A histidine, the only one in the chain, sits on an exposed strand of this Roadblock/LC7 family protein from Caldivirga. Beside that strand runs a helix with a largely hydrophobic face, and an 85-residue minibinder is designed against the two together. All complexes here are computer models, and every binding outcome is a prediction drawn from them, not a measurement.

Target: MEVSGLRSEINRLLQSELDDVDGIIAVALVSTNGLPLGFVQRGNLNISSVDLSLFSTLMTNVINRIRRINPDSWFINFKHRVVIINGDQYSVIIINNNDLSIIAVFENYVDINILTYRLINDLDLLSNLISGPLGK

Starting binder: MKKEDAKVEIRFGDNEKEYYLSPSDADDKFLLAIVNGQADVTLDDDGDLRFTIDASKVEVDIEDDENEFAFRVFKKILDFLKGKN

Co-folded model of the target and the binder:
Amino acid sequence: MEVSGLRSEINRLLQSELDDVDGIIAVALVSTNGLPLGFVQRGNLNISSVDLSLFSTLMTNVINRIRRINPDSWFINFKHRVVIINGDQYSVIIINNNDLSIIAVFENYVDINILTYRLINDLDLLSNLISGPLGK
Amino acid sequence: MKKEDAKVEIRFGDNEKEYYLSPSDADDKFLLAIVNGQADVTLDDDGDLRFTIDASKVEVDIEDDENEFAFRVFKKILDFLKGKN
């Protein structure tokens, strides 16, 4: 499958999040090794898909470091790892699983519980789309 | 673990675990910055590991050549969230 064709399908799903949730400003999808797979945004931010990819990779490495240092954390059976960084007007959420990370930049009035639920569902769907033949 | 390592406590749901982090390790430096920013780490009912961080409490020191670009990006995003743009 061509990467560009798959990227268009990914971006269509990410765009539906921007269309459905007014406060979302940008959504990115990256692999766990930092490869940018999709990116959509509302307007023009001074934050690029490369910035979000690097940021997500950093956070993934930090979380994996925690898992390595303390094997007991594996008994919790983490399905997803969620990082939320709250700022003045905007916040960033990163959700990863073993395959992918989804990152959103959003305005603080957005209901974080609803957004987290939506993005987890998107991440799981995208994981199946991209890794279906590989991950089942 | 070495004597110069920083001890941090991270809560996973109802459990607290201690970690010893090395300031010379690039990934540990980022984690130390996040924990020193008083991040809340929780485990929700679905088994998801959640970090909630106040951007105003996180400080990034750009000194490490190995991860200088990653530190710059991290700081760029933190500054955006802090409203420094």
């Amino acid at each position: 499958m061509e990467v560009s064709g798959l990227r268009s399908e990914i971006n269509r799903l990410l765009q539906s999040e921007l269309d459905d949730v007014d406060g979302i400003i940008a959504v990115a999808l990256v692999s766990t090794n930092g490869l940018p797979l999709g990116f959509v945004q509302r307007g023009n931010l001074n934050i690029s898909s490369v910035d979000l990819s690097l940021f997500s990779t950093l956070m993934t490495n930090v979380i994996n470091r925690i898992r390595r240092i303390n094997p007991d954390s594996w008994f919790i059976n983490f399905k997803h790892r969620v990082v939320i960084i709250n700022g003045d007007q905007y916040s960033v959420i990163i959700i990863n699983n073993n395959d992918l990370s989804i990152i959103a930049v959003f305005e603080n009035y957005v209901d974080i519980n609803i957004l987290t639920y939506r993005l987890i569902n998107d991440l799981d769907l995208l994981s199946n789309l991209i890794s279906g033949p590989l991950g089942k | 673990m070495k004597k110069e390592d920083a001890k941090v406590e991270i809560r996973f749901g109802d459990n607290e675990k201690e970690y010893y982090l090395s300031p010379s390790d690039a990934d540990d430096k980022f984690l130390l910055a996040i924990v020193n920013g008083q991040a809340d780490v929780t485990l929700d009912d679905d088994g998801d590991l959640r970090f909630t961080i106040d951007a105003s409490k996180v400080e990034v020191d750009i000194e490490d050549d190995e991860n200088e670009f990653a530190f710059r990006v991290f700081k760029k995003i933190l500054d955006f969230l802090k409203g420094k743009n």

The binder's fourth strand pairs with the target strand from H80 to N86, while its two helices cover the target's helical surface. Mutations always refer to the binder, and each trial is compared with the baseline, the best design so far.

Trial 1 makes D28->E/D54->F. Binder D28 forms a salt bridge with target R65, and binder D54 only grazes target N86. The variant ranks lower. F54 rests against N86, but E28 holds no steady contact, which suggests that the longer acid keeps the charge while losing the geometry of the bridge.

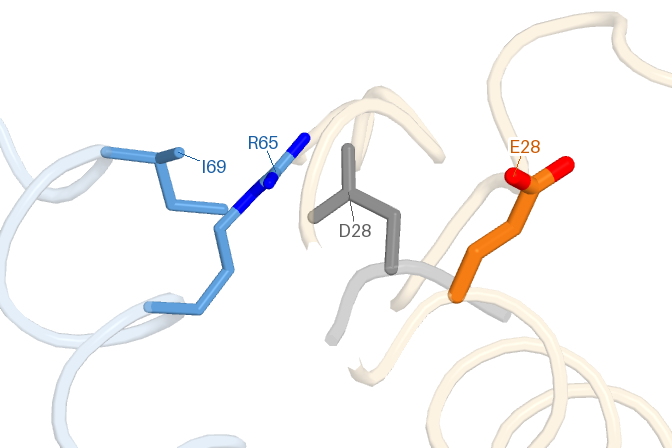
D28->E near target R65 and I69, with the old side chain gray, the new one orange and target residues blue. Dashes in these pictures mark polar contacts in a single prediction; the text goes by what most predictions agree on, which may be fewer bonds.

Trial 2 is D27->E/V73->A/L78->V. D27 in the first helix lies against target N61; in the second, V73 meets target D51 and L54, and L78 brushes target I85. Predicted affinity is essentially unchanged. E27 finds a salt bridge with target R68, A73 keeps both partners, and V78 has no steady contact. Binder F69 leaves target L54, so small gains and losses may cancel.

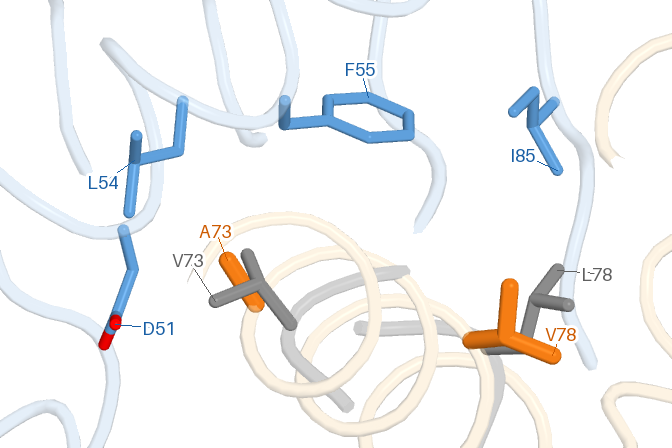
V73->A and L78->V with target D51, L54, F55 and I85.

Trial 3 pairs F51->A/V73->W. F51, on the pairing strand, packs against target I63, I66 and V83, while V73 touches target D51 and L54. This design is predicted to bind worse. A51 keeps the backbone hydrogen bonds but loses all that packing, and W73 retains only L54. An unfilled hydrophobic pocket is a likely cost, though the bulky tryptophan may contribute.

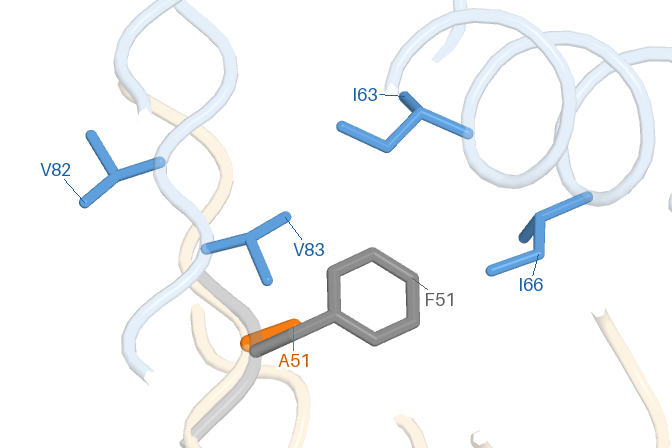
F51->A with target I63, I66, V82 and V83.

Trial 4 combines Y19->Q/D27->S/T52->D/K76->I. Y19 lies on target I69 and N70, D27 on target N61, and T52 skims target I84 and N86. K76 makes a salt bridge with target D51 and a hydrogen bond to the backbone of target N46. The variant comes out behind in the prediction, with no reliable pose. Isoleucine can make neither of the lysine's polar bonds, but any of the four mutations could be responsible.

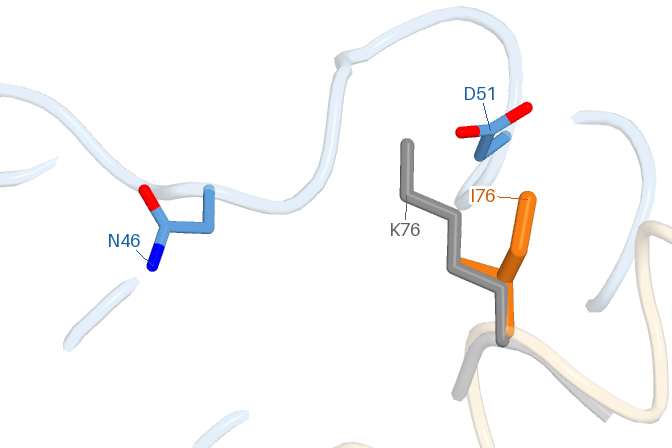
K76->I with target N46 and D51.

In trial 5, Y19->I/L31->I/A55->H/I77->F, the old residues touch target I69 and N70, V62 and I66, the N86 backbone, and F55, respectively. Predicted affinity falls, and the binder adopts a different pose. F77 reaches a hydrophobic cluster including target I47, F55 and V92, but I31 leaves its former partners and H55 has no steady contact. With the whole binder repositioned, these contacts say little about any one mutation.

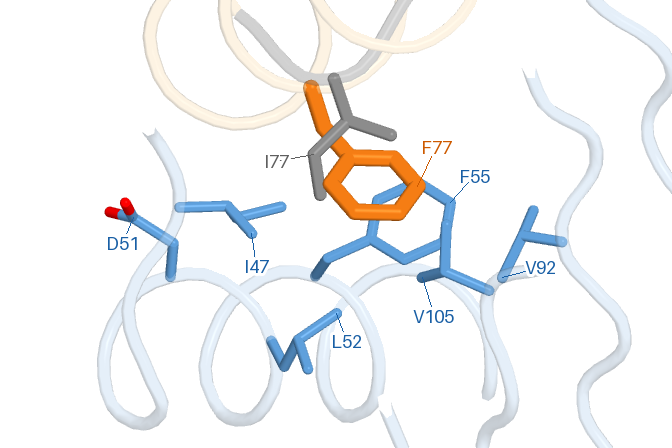
I77->F with target I47, D51, L52, F55, V92 and V105.

Trial 6 makes L21->Y/D27->I/L43->F/L78->F. L21 and L78 lightly touch target I69 and I85, D27 meets target N61, and L43 packs against target I76 and F78. The ranking holds level. Binder F78 now lies on target F55 and I85, but F43 loses I76, and neither Y21 nor I27 engages much. The added bulk seems to redistribute packing without improving it.

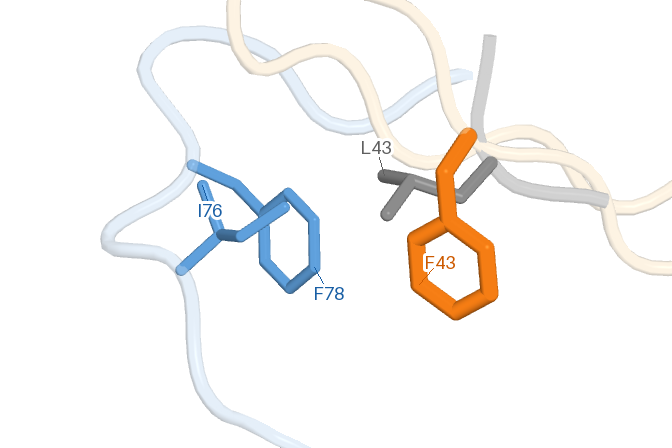
L43->F with target I76 and F78.

Trial 7 swaps two acids for amides, D48->N/D54->N. D48 hydrogen-bonds to the side chain and backbone of target H80, and D54 sits at the fringe of target N86. The two designs rank about equally. N48 gives up the backbone bond but keeps the other, so a negative charge appears dispensable beside the histidine.

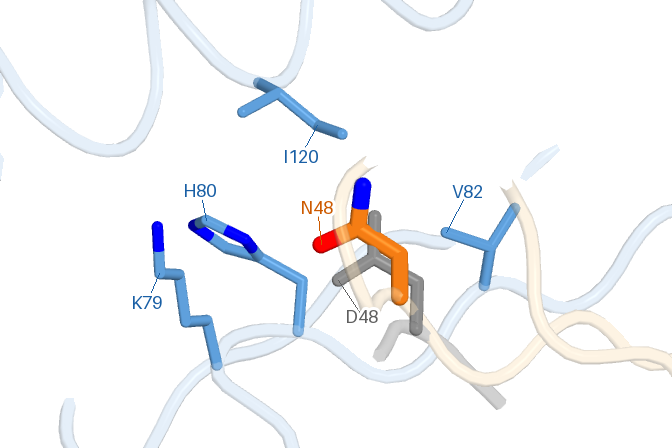
D48->N with target K79, H80, V82 and I120.

Trial 8 is N15->S/D28->N/F80->W. N15 has no regular partner, D28 pairs with target R65, and F80 lies against target I47, Y90 and V105. Predicted affinity stays about where it was. W80 keeps the same partners, and N28 hydrogen-bonds to R65. A neutral residue of aspartate's length apparently serves, and the aromatic site has room for a larger ring.

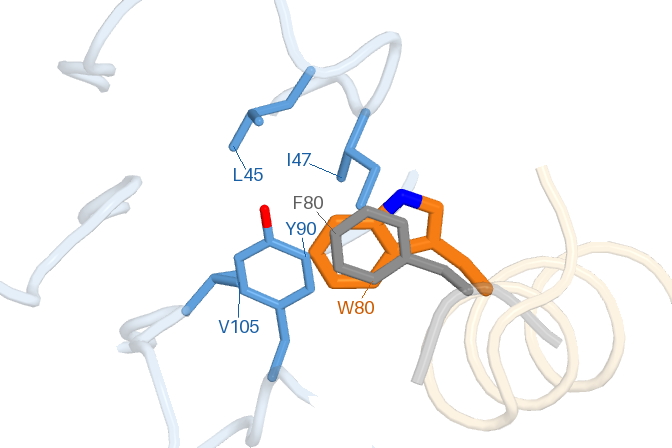
F80->W with target L45, I47, Y90 and V105.

Trial 9 brings I10->F/D25->A/V73->T/I77->A. I10 grazes target I66, D25 has no steady contact, V73 meets target D51 and L54, and I77 rests on target F55. The design ranks worse. F10 reaches I66, but binder F12 loses it. T73 keeps only L54, and although A77 still touches F55, the second helix offers less hydrophobic surface, which may explain the drop.

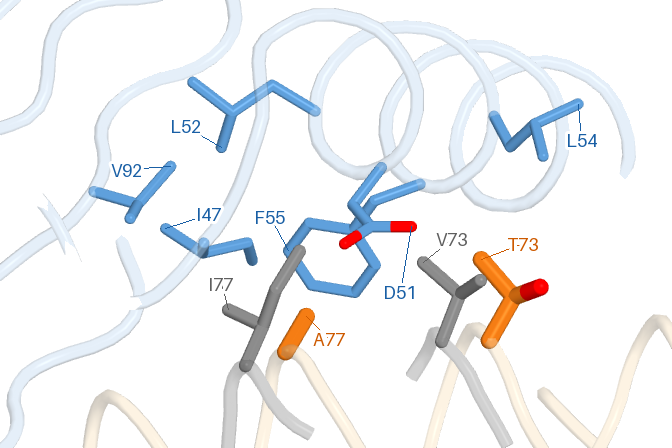
V73->T and I77->A with target I47, D51, L52, L54, F55 and V92.

Trial 10 makes A55->Q/V73->I. A55, just past the pairing strand, bonds through its backbone to target N86, and V73 sits on target D51 and L54. Predicted affinity falls sharply, and the model cannot place the binder with confidence. Glutamine may crowd the end of the strand, or isoleucine may fit poorly in the helix; the trial cannot separate them.

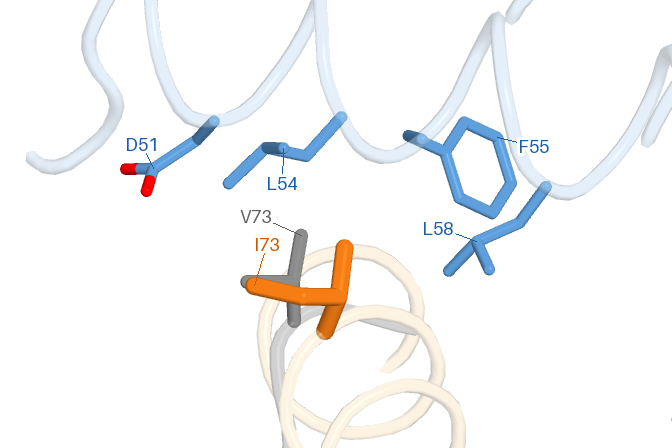
V73->I with target D51, L54, F55 and L58.

Trial 11 shrinks two strand residues, F51->L/I53->A. F51 packs against target I63, I66 and V83, and I53 against target I85. The variant comes out ahead in the prediction and becomes the baseline. L51 still meets I66 and V83, A53 loses its side-chain packing, and both keep their backbone bonds. Binder V41 now reaches target I66, and binder L31 reaches target R65. Slimmer side chains may let the surfaces settle together, provided position 51 still fills its pocket.

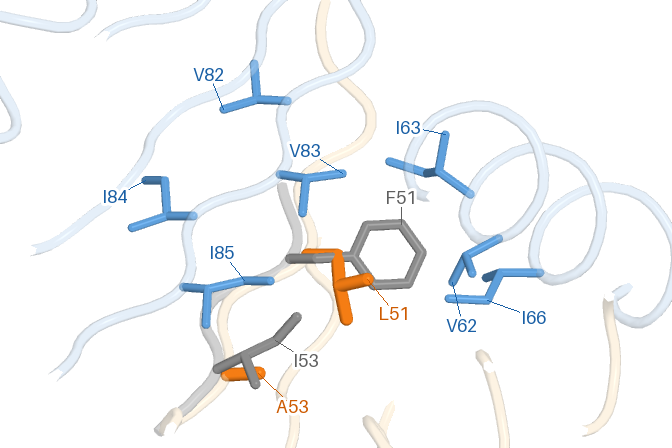
F51->L and I53->A with target V62, I63, I66, V82, V83, I84 and I85.

Trial 12 is L49->W/L51->V/F74->L. L49 contacts target I63 and F78, L51 target I66 and V83, and F74 target F55 and M59. It ranks far lower, and no dependable pose emerges. All three lie in the hydrophobic heart of the interface, where tryptophan could be too large and the other replacements too small.

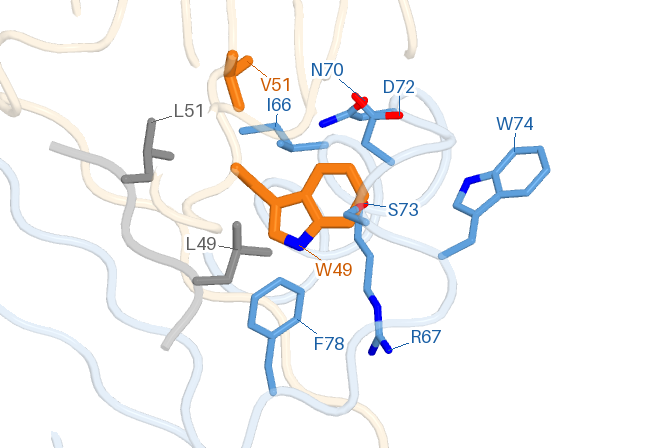
L49->W and L51->V, laid onto the earlier design's pose, with target I66, R67, N70, D72, S73, W74 and F78.

Trial 13 combines D27->Y/R50->F/F69->P/A70->D. In the baseline, D27 just reaches target N61 and R68, R50 lies on target V82, and F69 and A70 touch target L54 and L58, respectively. Predicted affinity rises, and all four carry forward. Y27 packs against L58 and N61 and hydrogen-bonds to N61, while F50 spans V82 and target T116. D70 stays on L58, and P69 has no steady contact. The two new rings plausibly cover more surface, though neither is tested alone.

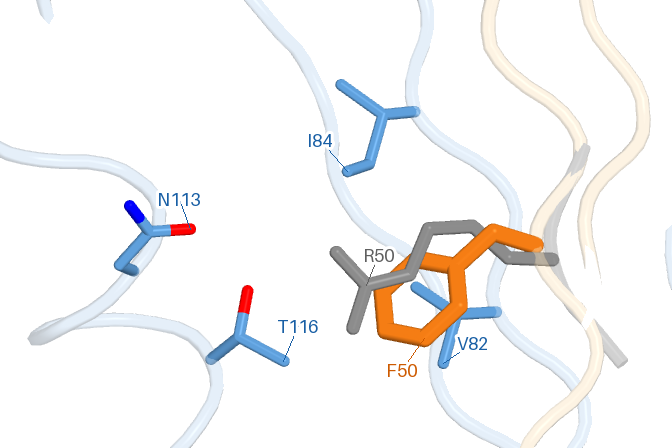
R50->F with target V82, I84, N113 and T116.

Trial 14 enlarges three residues, L31->F/D48->E/A53->F. L31 packs against target V62 and I66, D48 bonds to target H80, and A53 pairs with the backbone of target I84 and N86. The result is predicted to bind far worse. E48 preserves its bonds, F31 trades I66 for target L58, and F53 gains target M59 and I85. Binder F12 and Y19 lose contacts around target I66 to N70, so the rings may be wedging the surfaces apart.

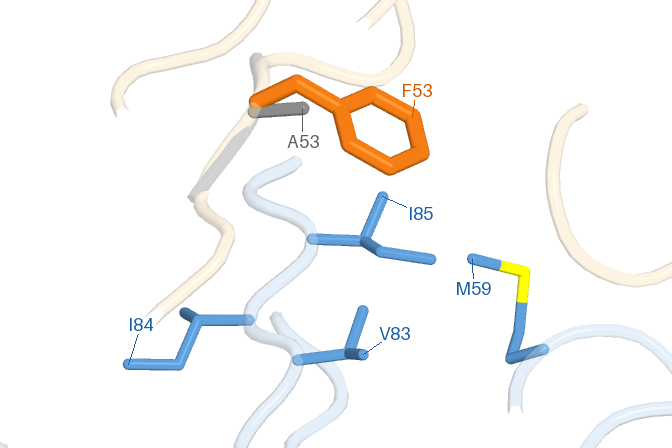
A53->F with target M59, V83, I84 and I85.

Trial 15 makes L31->I/L51->V. L31 sits on target V62 and I66, and L51 now packs against target V83. Conservative as the mutations look, the design ranks much worse. I31 shifts from V62 to target R65, V51 keeps only its backbone bonds, and binder V41 and L49 lose target I66 and I63, respectively. Branching next to the backbone probably denies these side chains the reach and shape of leucine.

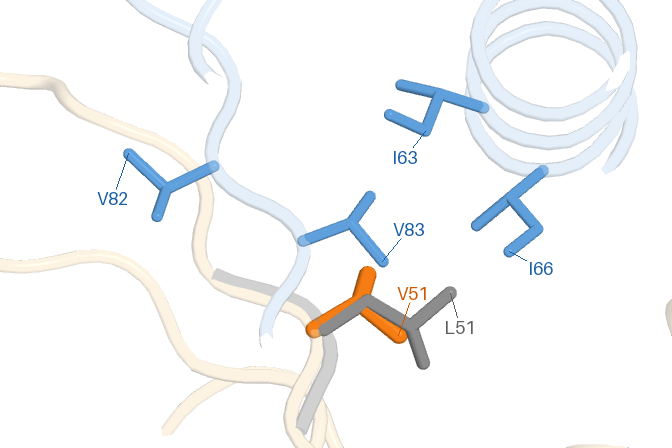
L51->V with target I63, I66, V82 and V83.

Trial 16 is L31->T/G47->M/D48->S/A55->E. L31 touches target V62 and I66, D48 bonds to target H80, and G47 and A55 make backbone bonds with target K79 and N86, respectively. It comes out far behind in the prediction, with its placement uncertain. Altering both ends of the paired strand while making a core position polar offers several possible causes.

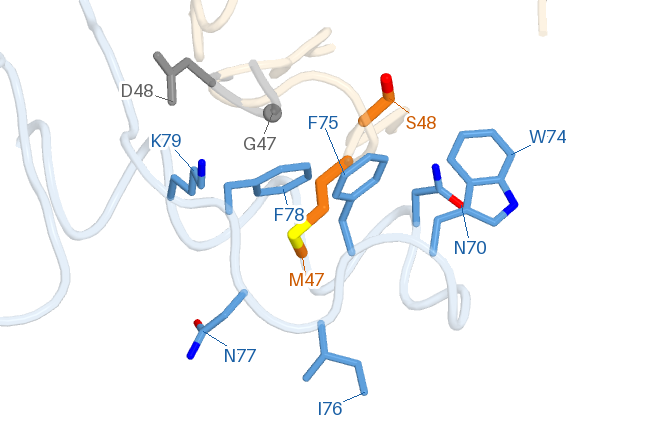
D48->S and G47->M, laid onto the earlier design's pose, with target N70, W74, F75, I76, N77, F78 and K79.

Trial 17 makes T52->V/S56->E. T52 rests on target I84, and S56, in a loop, has no steady partner. The ranking hardly moves. V52 keeps I84 and E56 stays free, suggesting that the threonine hydroxyl matters little.

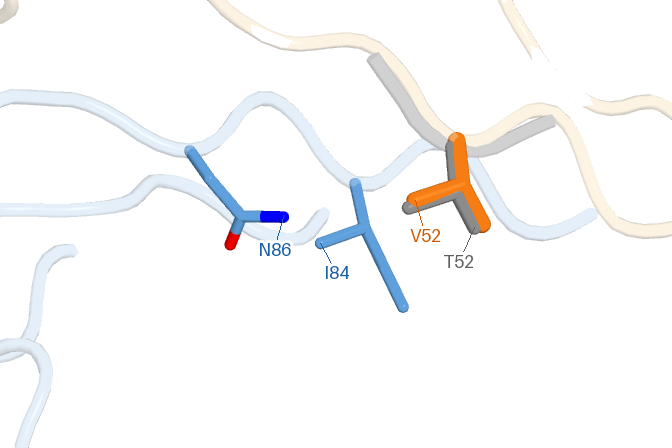
T52->V with target I84 and N86.

Trial 18 combines Y19->L/S56->E/V73->L. Y19 packs against target I69 and N70 and hydrogen-bonds to N70, S56 is free, and V73 touches target D51, L54 and F55. The variant ranks higher and becomes the baseline. L19 lies on target R68 and I69, L73 keeps all three partners, and binder F74 and L81 regain target F55 and V92, respectively. E56 sits near the like charge of target D88 and accompanied no gain in trial 17, so the leucines are the likelier source, perhaps through a better seating of the second helix.

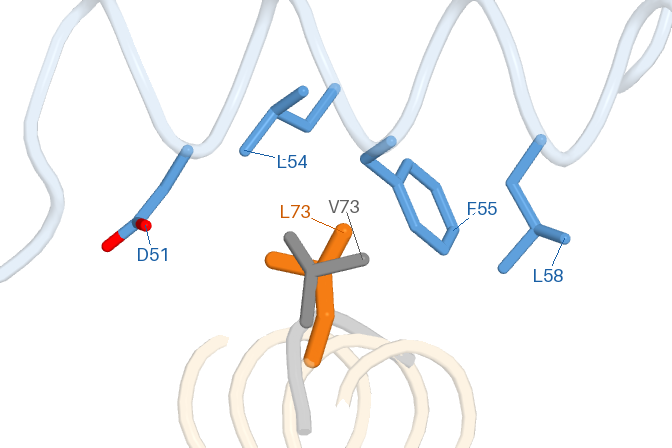
V73->L with target D51, L54, F55 and L58.

This design is the best overall, carrying Y19->L/D27->Y/R50->F/F51->L/I53->A/S56->E/F69->P/A70->D/V73->L. It is predicted to bind far better than the start, with a confidently modeled interface.

Final binder: MKKEDAKVEIRFGDNEKELYLSPSDAYDKFLLAIVNGQADVTLDDDGDLFLTADAEKVEVDIEDDENEPDFRLFKKILDFLKGKN

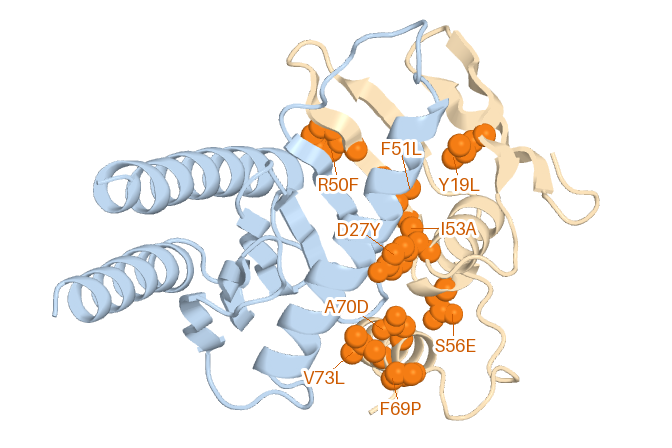
The final complex, with the target pale blue, the binder pale orange and side chains that differ from the start as orange spheres.

The predictions favor a binder that pairs its backbone with target K79 through N86 and packs closely behind that strand. Leucines at binder 31, 49 and 51 suit the patch formed by target V62, I63 and I66, with alanine at 53. On the second helix, hydrophobic L73, F74 and I77 cover target L54, F55 and M59, while an aromatic at 80 and L81 meet the region around target Y90. At the rim, the favored design has aromatics at 27 and 50, leucine at 19, a short hydrogen-bonding residue at 48 for target H80, aspartate at 28 for target R65, and K76 for target D51.

The changes to avoid are shrinking 51 to valine or alanine, replacing L31, enlarging A55, and forcing large rings into 49 or 53. Each appears only in lower-ranked designs, though always alongside other mutations. In these models, the fit of a side chain counts for more than its bulk.